The target was hydrogenase 3 maturation protease from Pseudomonadota: MTGVIFTVGNSLMGDDGAGPLLAELLEANPAAGWSVIDGGATPENVMHCVRAENPDRVLLIDAADMQLPPGTVCRIEEADVAKQFLITTHAIPLDILIASLRETVPLVTFVGIQPAVVTFYGEMTPSVKAGVEGLHRSLIQETNPDDLPTVAERHEEKSVTEV

The starting nanobody, numbered sequentially like the target, was: QVQLQESGGGLVQAGGSLRLSCAASGTTFYILKMGWYRQAPGKEREFVATIELFGFTNYADSVKGRFTISRDNAKNTVYLQMNSLKPEDTAVYYCAVRVFKAGFGSPSEDYWGQGTQVTVSS

Folding the sequences together gives this model.
């Protein structure tokens, strides 16, 4: 299986730089079986690079408000209440980007990183940086991305502590 | 519901040119892919050309270099510029669009136009 890690975000906007930071880490220390393409704030402009690699799988990485602690990394599925998070850093909604990728890519997985702060010229918060570094570490250790908890699973874990 | 309106067909001599247009209208949707298919009498409908939302194009081998597909996303309109037309290009040309309504995992839907006749005389 050949894969592309496709990152989205704006490094000038604090925690919205989570995707670009992951791309930087992967360029310096690659994960076996994955190439990386930094889509920045306008990922639609580099879609051709993703298509040219003809990958079996794409991991789309973006900061997403999942109503979880900052730095939490989740696999995002339709059942995970996609309408509850903000897609703030690119010209089109991320669901359109995913639908377009799925025209030729058999498996497209959306991975969200929970931000704390998205401000112009803000620094990335330590919790989000740790989350990105943890995701990078898991990828270079060849952890299966399908083992990432979904947003719904993370929220269910919180509910169970009440009993 | 998506409505398609095709135009630009007609009769032309071999070596001539035509430009087909197809405008899509309707409520809240994004058009992932637009394209043209054609059907000659007694034959099955065949692929001609497609263009995706982000500009990726695909052409049947029989039309490469002669036909150019383009789209205007603001108008939800696809165009097919047909140059160096041959009698074997004679067919009913159908516009097709694949639409997506917002939401992760939402299914895409395909819509077809009524067709426009292109006739290329020798």
């Amino acid at each position: 299986m050949t894969g592309v890690i496709f990152t989205v975000g704006n490094s000038l906007m604090g925690d919205d730089g989570a995707g670009p930071l992951l791309a930087e880490l992967l360029e310096a220390n690659p994960a076996a079986g994955w190439s990386v393409i930094d889509g920045g704030a306008t990922p639609e402009n580099v879609m051709h690079c993703v298509r040219a690699e003809n990958p079996d799988r794409v991991l789309l990485i973006d900061a997403a408000d999942m109503q979880l602690p900052p730095g939490t990394v989740c696999r995002i599925e339709e059942a995970d209440v996609a309408k509850q998070f903000l897609i703030t850093t690119h010209a089109i909604p991320l669901d359109i980007l995913i639908a377009s990728l799925r025209e030729t890519v058999p498996l497209v997985t959306f991975v969200g990183i929970q931000p704390a702060v998205v401000t112009f010229y803000g620094e990335m918060t330590p919790s989000v940086k740790a989350g990105v570094e943890g995701l990078h570490r898991s990828l270079i250790q060849e952890t299966n991305p399908d083992d990432l908890p979904t947003v719904a699973e993370r929220h269910e874990e919180k509910s169970v502590t009440e009993v | 519901q998506v409505q398609l309106q095709e135009s630009g067909g007609g009769l032309v001599q071999a070596g001539g040119s035509l430009r087909l247009s197809c405008a899509a209208s309707g409520t809240t949707f994004y058009i992932l892919k637009m394209g043209w298919y054609r059907q000659a009498p007694g034959k099955e409908r065949e692929f001609v050309a497609t263009i995706e939302l982000f500009g990726f194009t695909n052409y049947a081998d029989s039309v490469k270099g002669r036909f150019t597909i383009s789209r205007d996303n603001a108008k939800n309109t696809v165009y097919l510029q047909m140059n160096s037309l041959k009698p074997e290009d004679t067919a009913v040309y159908y516009c097709a669009v694949r639409v997506f309504k917002a939401g992760f995992g939402s299914p895409s839907e395909d819509y077809w136009g009524q067709g426009t006749q292109v006739t290329v005389s020798s």

Every structure and effect reported here was computed, not measured.

The first design combined Y30E, L32V and R98Q, and was predicted to bind far less strongly than the parent sequence, at this point the starting nanobody. No reliable pose emerged. In the parent, CDR1 residues Tyr30 and Leu32 rested on target Ile96 and Ala99, respectively, and Arg98 in CDR3 formed a salt bridge with target Glu103. Losing both nonpolar surface and a positive charge may have been responsible.

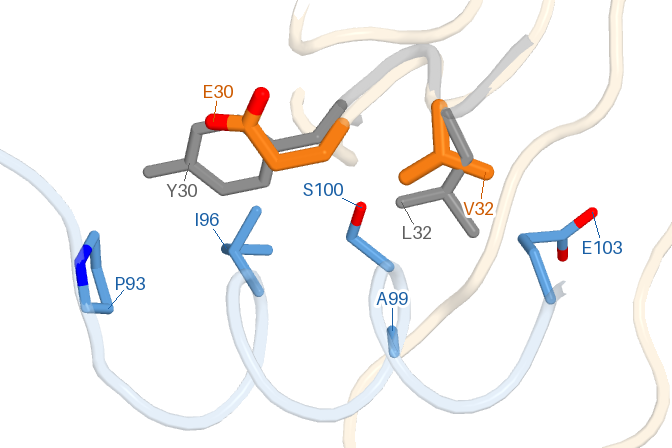
L32V and Y30E are overlaid on the parent pose near target Ile96, Ala99 and Glu103, with old side chains gray, new ones orange and target residues blue. Throughout, dashed lines are the polar contacts of just the one model drawn; the text counts only contacts that most of the models share.

L32F, applied alone, yielded a looser predicted binder. The model could not place it with confidence, but a rigid ring may have fitted poorly where leucine had lain against Ala99 on the target helix.

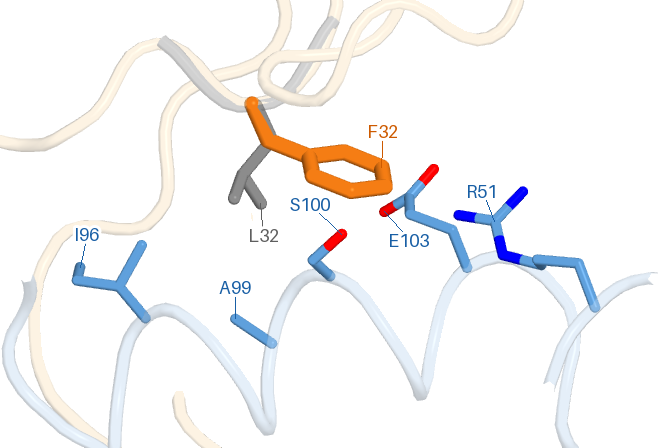
L32F is overlaid on the parent pose near target Ala99, Ser100 and Glu103.

For F56L in CDR2, predicted affinity was compromised. Phe56 had covered target Met47, His48 and Arg51, and the variant's position was uncertain. In this setting, leucine perhaps could not replace the ring's flat surface.

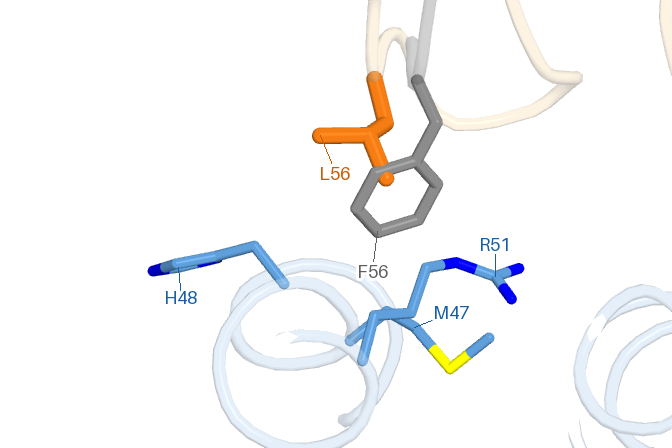
F56L is shown with target Met47, His48 and Arg51.

Put simply, E52Y made the modelled nanobody stick less tightly. The mutation removed the CDR2 carboxylate that had paired with target Arg51 and introduced a bulky ring. Without a dependable pose, the effects of charge and size could not be separated.

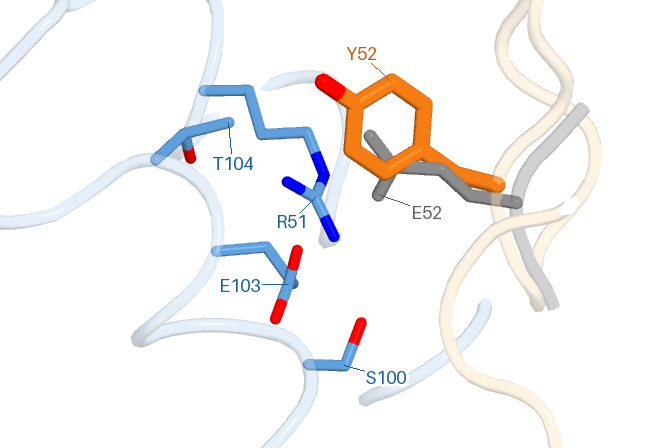
E52Y is shown with target Arg51, Glu103 and Thr104.

Together, L32V and F54W seemed to hurt predicted binding. Phe54 in CDR2 had nestled among target Glu44, Met47, Ile92 and Ser100. Tryptophan may have crowded that site, or valine may have fallen short of target Ala99; the model was too unsure to say.

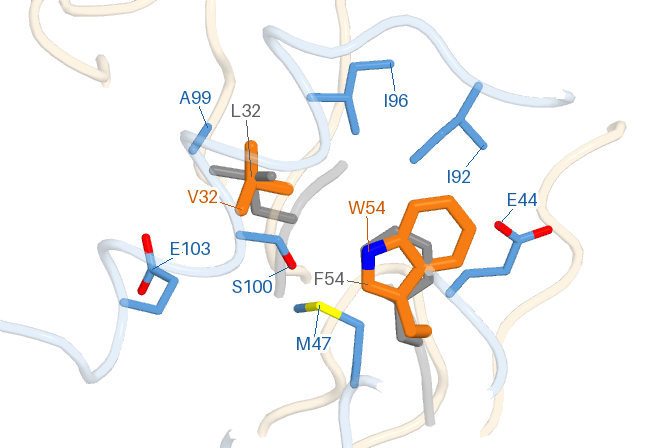
F54W and L32V are shown with target Met47, Ile92 and Ala99.

The design carrying Y30F, F100S and G103D was expected to bind less strongly than the parent sequence, and had no settled pose. In CDR3, Phe100 had lain across target Asp95, Ile96 and Ala99, while the Gly103 backbone hydrogen-bonded to that Asp95. Serine offered little packing surface, and the new aspartate may have been repelled by the target's. Any effect of losing the Tyr30 hydroxyl was hidden.

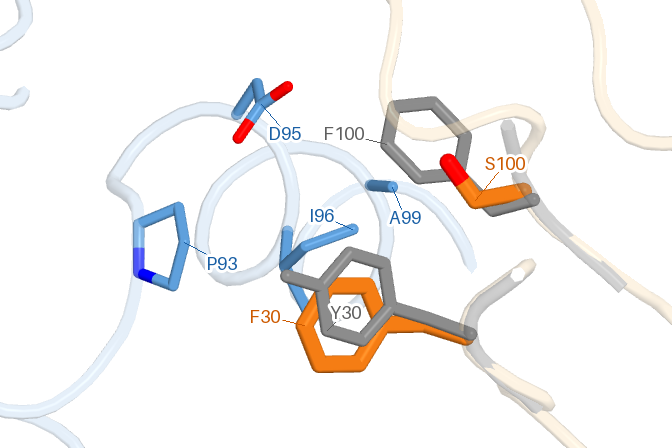
F100S and Y30F are shown with target Pro93, Asp95, Ile96 and Ala99.

Pairing F56L with G105F yielded a looser binder in the calculation. Gly105 in CDR3 had only grazed target Glu78 and Arg102, and no trustworthy placement showed what a ring did there. F56L had already lost ground alone and could have accounted for the result.

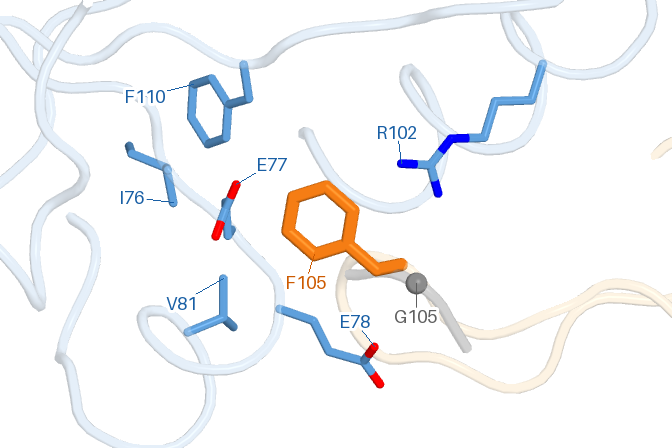
G105F is shown with target Glu78, Val81 and Arg102.

With F56E and F104K, predicted affinity fell. Phe104 in CDR3 had occupied a largely hydrophobic patch of target Leu94, Asp95, Ile98 and Phe110. The pose was unresolved, but both mutations put charges where rings had packed, and stripping water from a charge is costly.

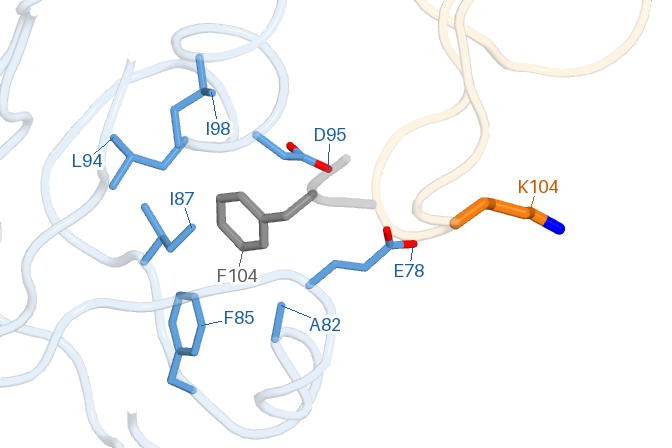
F104K is overlaid on the parent pose near target Leu94, Asp95 and Ile98.

Y30V with F54H made the nanobody stick less tightly in the model, leaving its orientation in doubt. Valine had less reach toward target Ile96, and histidine was a more polar partner for target Met47 and Ile92. Either could have weakened packing.

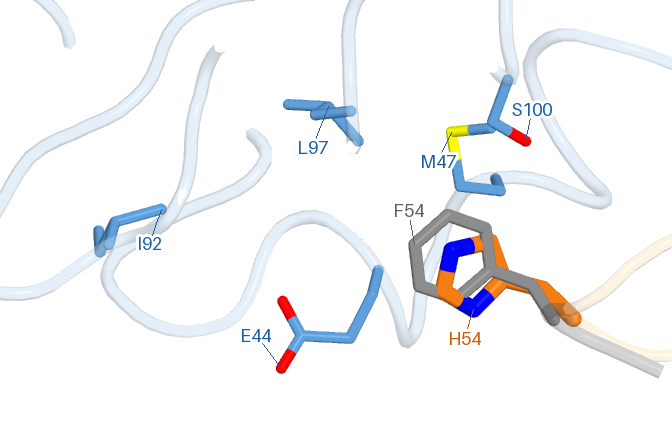
F54H is shown with target Glu44, Met47 and Ile92.

F54P alone also seemed to hurt computed binding. No convincing complex was found. Proline presumably could not fill the ring's place beside target Met47 and Ile92, and may also have distorted CDR2.

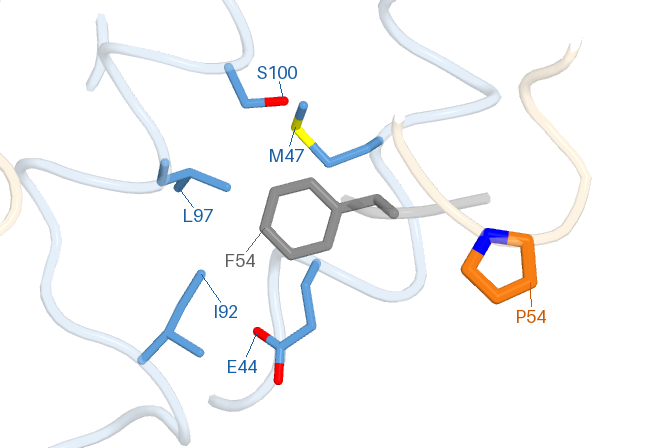
F54P is overlaid on the parent pose near target Met47, Ile92 and Leu97.

The F100K and F104W design was predicted to bind more strongly, and became the parent sequence. Lys100 kept the contacts with target Ile96 and Ala99 and formed a salt bridge with target Asp95, as suits a hydrocarbon chain with a charged tip. Trp104 retained the old ring's contacts and extended to target Val81. Binder Lys33 also gained packing against target Glu103. Both mutations looked useful, though neither was tested alone.

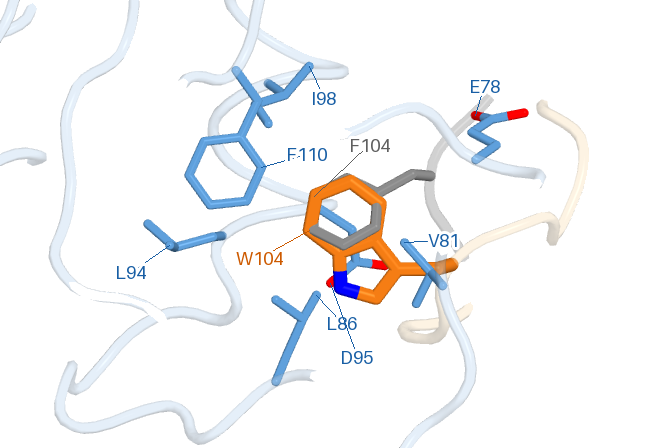
F104W is shown with target Val81, Leu94, Ile98 and Phe110.

E52L, applied to this new parent, yielded a tighter predicted binder and was carried forward. By then Glu52 had no salt bridge and merely brushed target Arg51 and Thr104. Leu52 instead packed against target Glu103, while binder Lys33 lost its packing there. Removing an idle negative charge near that glutamate may have helped. The earlier tyrosine was bulkier and had replaced a glutamate that was still paired.

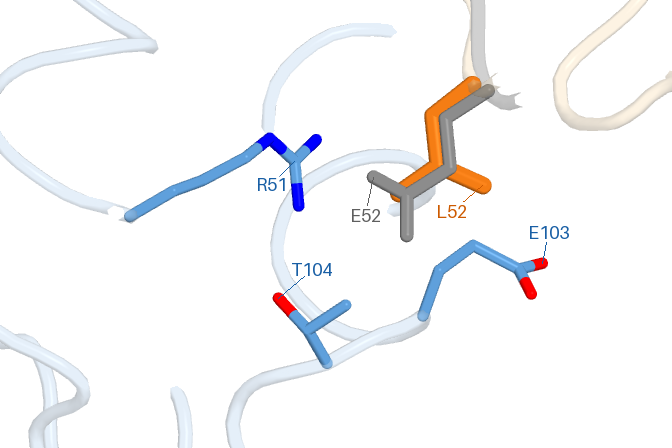
E52L is shown with target Arg51, Glu103 and Thr104.

For Y30N, G103P and W104Q, predicted affinity was severely compromised, and no firm pose remained. Tyr30 had covered target Pro93 and Ile96, and Trp104 the patch around target Leu94, which now included Ile87. Amides probably suited neither surface. Proline also lacked a backbone NH and may have disrupted the hydrogen bond from Gly103 to target Asp95.

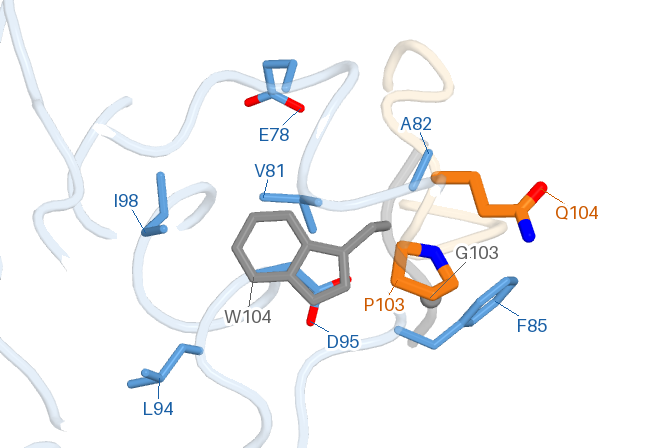
W104Q and G103P are shown with target Val81, Leu94, Asp95 and Ile98.

F54P, W104G and G105T together made the modelled nanobody stick far less tightly. Its placement was unreliable, but the design had given up the rings that packed around target Met47 and Leu94, a likely cause. Gly105 had only skimmed target Glu78, and the threonine's effect was unknown.

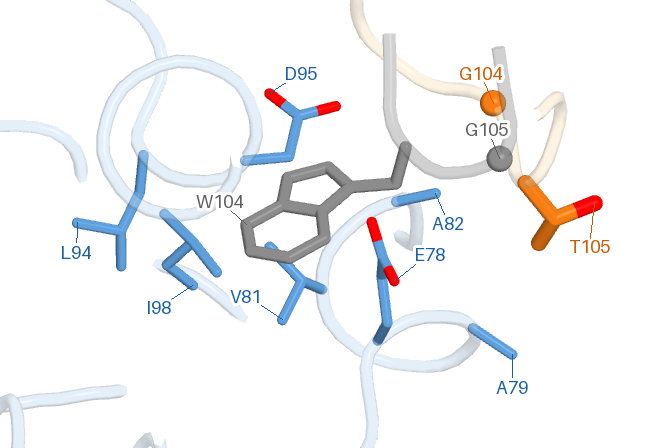
W104G and G105T are shown with target Glu78, Leu94 and Ile98.

The combination of K33R, G55S and F56G seemed to help predicted binding, and became the parent sequence. Arg33 in CDR1 kept the salt bridge with target Glu103 and added a hydrogen bond to its backbone. Ser55 made a backbone hydrogen bond with target Arg51, where glycine had had no stable contact. Phe56 had by then packed only on that arginine, and Gly56 hardly reached it.

Nearby, binder Leu53 gained a backbone hydrogen bond to target Arg51, Leu52 packed against the same residue, and Leu32 reached target Glu103. Glycine may have let CDR2 settle around the arginine in a way that leucine or glutamate at position 56 had not. However, the parent had changed too, and no single mutation could be credited.

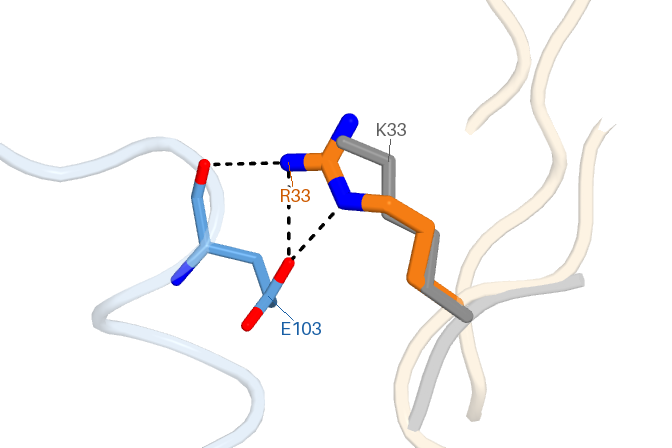
K33R is shown with target Glu103.

The L32I and F54E design was expected to bind far less strongly. Ile32 kept target Ala99 but lost Ser100 and Glu103. Glu54 still touched target Met47 and formed a salt bridge with Arg51, but gave up packing on Glu44, Ile92, Leu97 and Ser100. Binder Leu53 and Ser55 lost their backbone hydrogen bonds to the target. The salt bridge apparently could not compensate, even with new packing from Leu53 to target Ser100 and a backbone hydrogen bond from Trp104 to target Asp95.

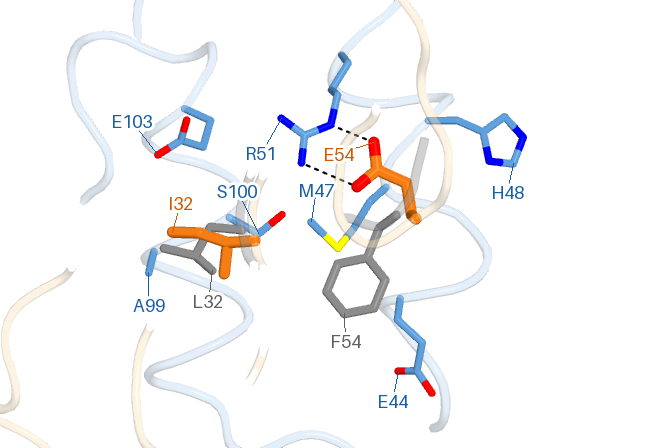
F54E and L32I are shown with target Met47, Arg51, Ala99 and Glu103.

Y30Q with L32F yielded a much looser predicted binder, with no credible pose. Tyr30 had spanned target Ile92, Pro93 and Ile96, a nonpolar surface probably ill suited to glutamine. Phenylalanine may again have been too bulky for leucine's place along target Ala99, Ser100 and Glu103.

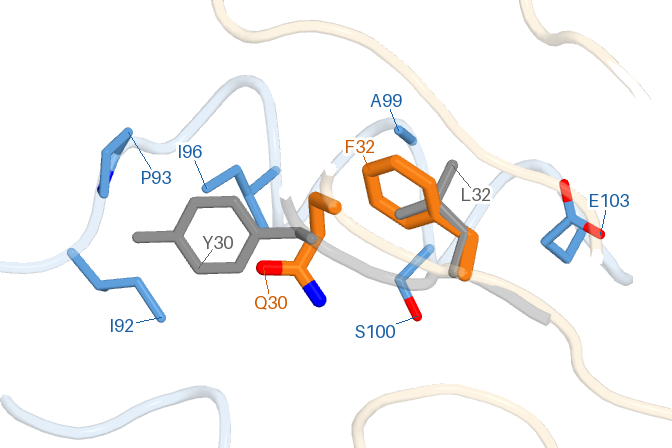
L32F and Y30Q are shown with target Ile92, Pro93, Ile96 and Ala99.

The best design carried K33R, E52L, G55S, F56G, F100K and F104W. It was predicted to bind far better than the starting nanobody, with moderate confidence in its interface.

Its sequence was: QVQLQESGGGLVQAGGSLRLSCAASGTTFYILRMGWYRQAPGKEREFVATILLFSGTNYADSVKGRFTISRDNAKNTVYLQMNSLKPEDTAVYYCAVRVKKAGWGSPSEDYWGQGTQVTVSS

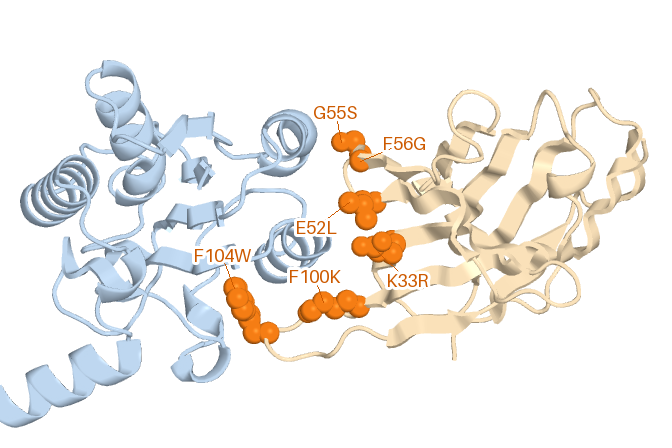
The final complex is shown with the target pale blue, the binder pale orange and the mutated side chains as orange spheres.

Overall, the predictions favored aromatic side chains on the target's nonpolar patches: Phe54 against Met47, Ile92 and Leu97, Trp104 against Val81, Leu86, Leu94, Ile98 and Phe110, and Tyr30 over Ile92, Pro93 and Ile96. They favored leucine at binder positions 32 and 52, beside target Glu103, and long positive side chains at the acidic sites, with Arg33 and Arg98 facing target Glu103 and Lys100 facing target Asp95. The best design also made backbone hydrogen bonds from binder residues 53 to 55 to target Arg51, with glycine at 56, and from Gly103 to target Asp95.

The predictions disfavored replacing Phe54 or Leu32, adding a bulky ring at position 52, and putting small or polar residues at 30 or 104. The evidence for 30 and 104 came only from combined mutations, so that advice was less certain.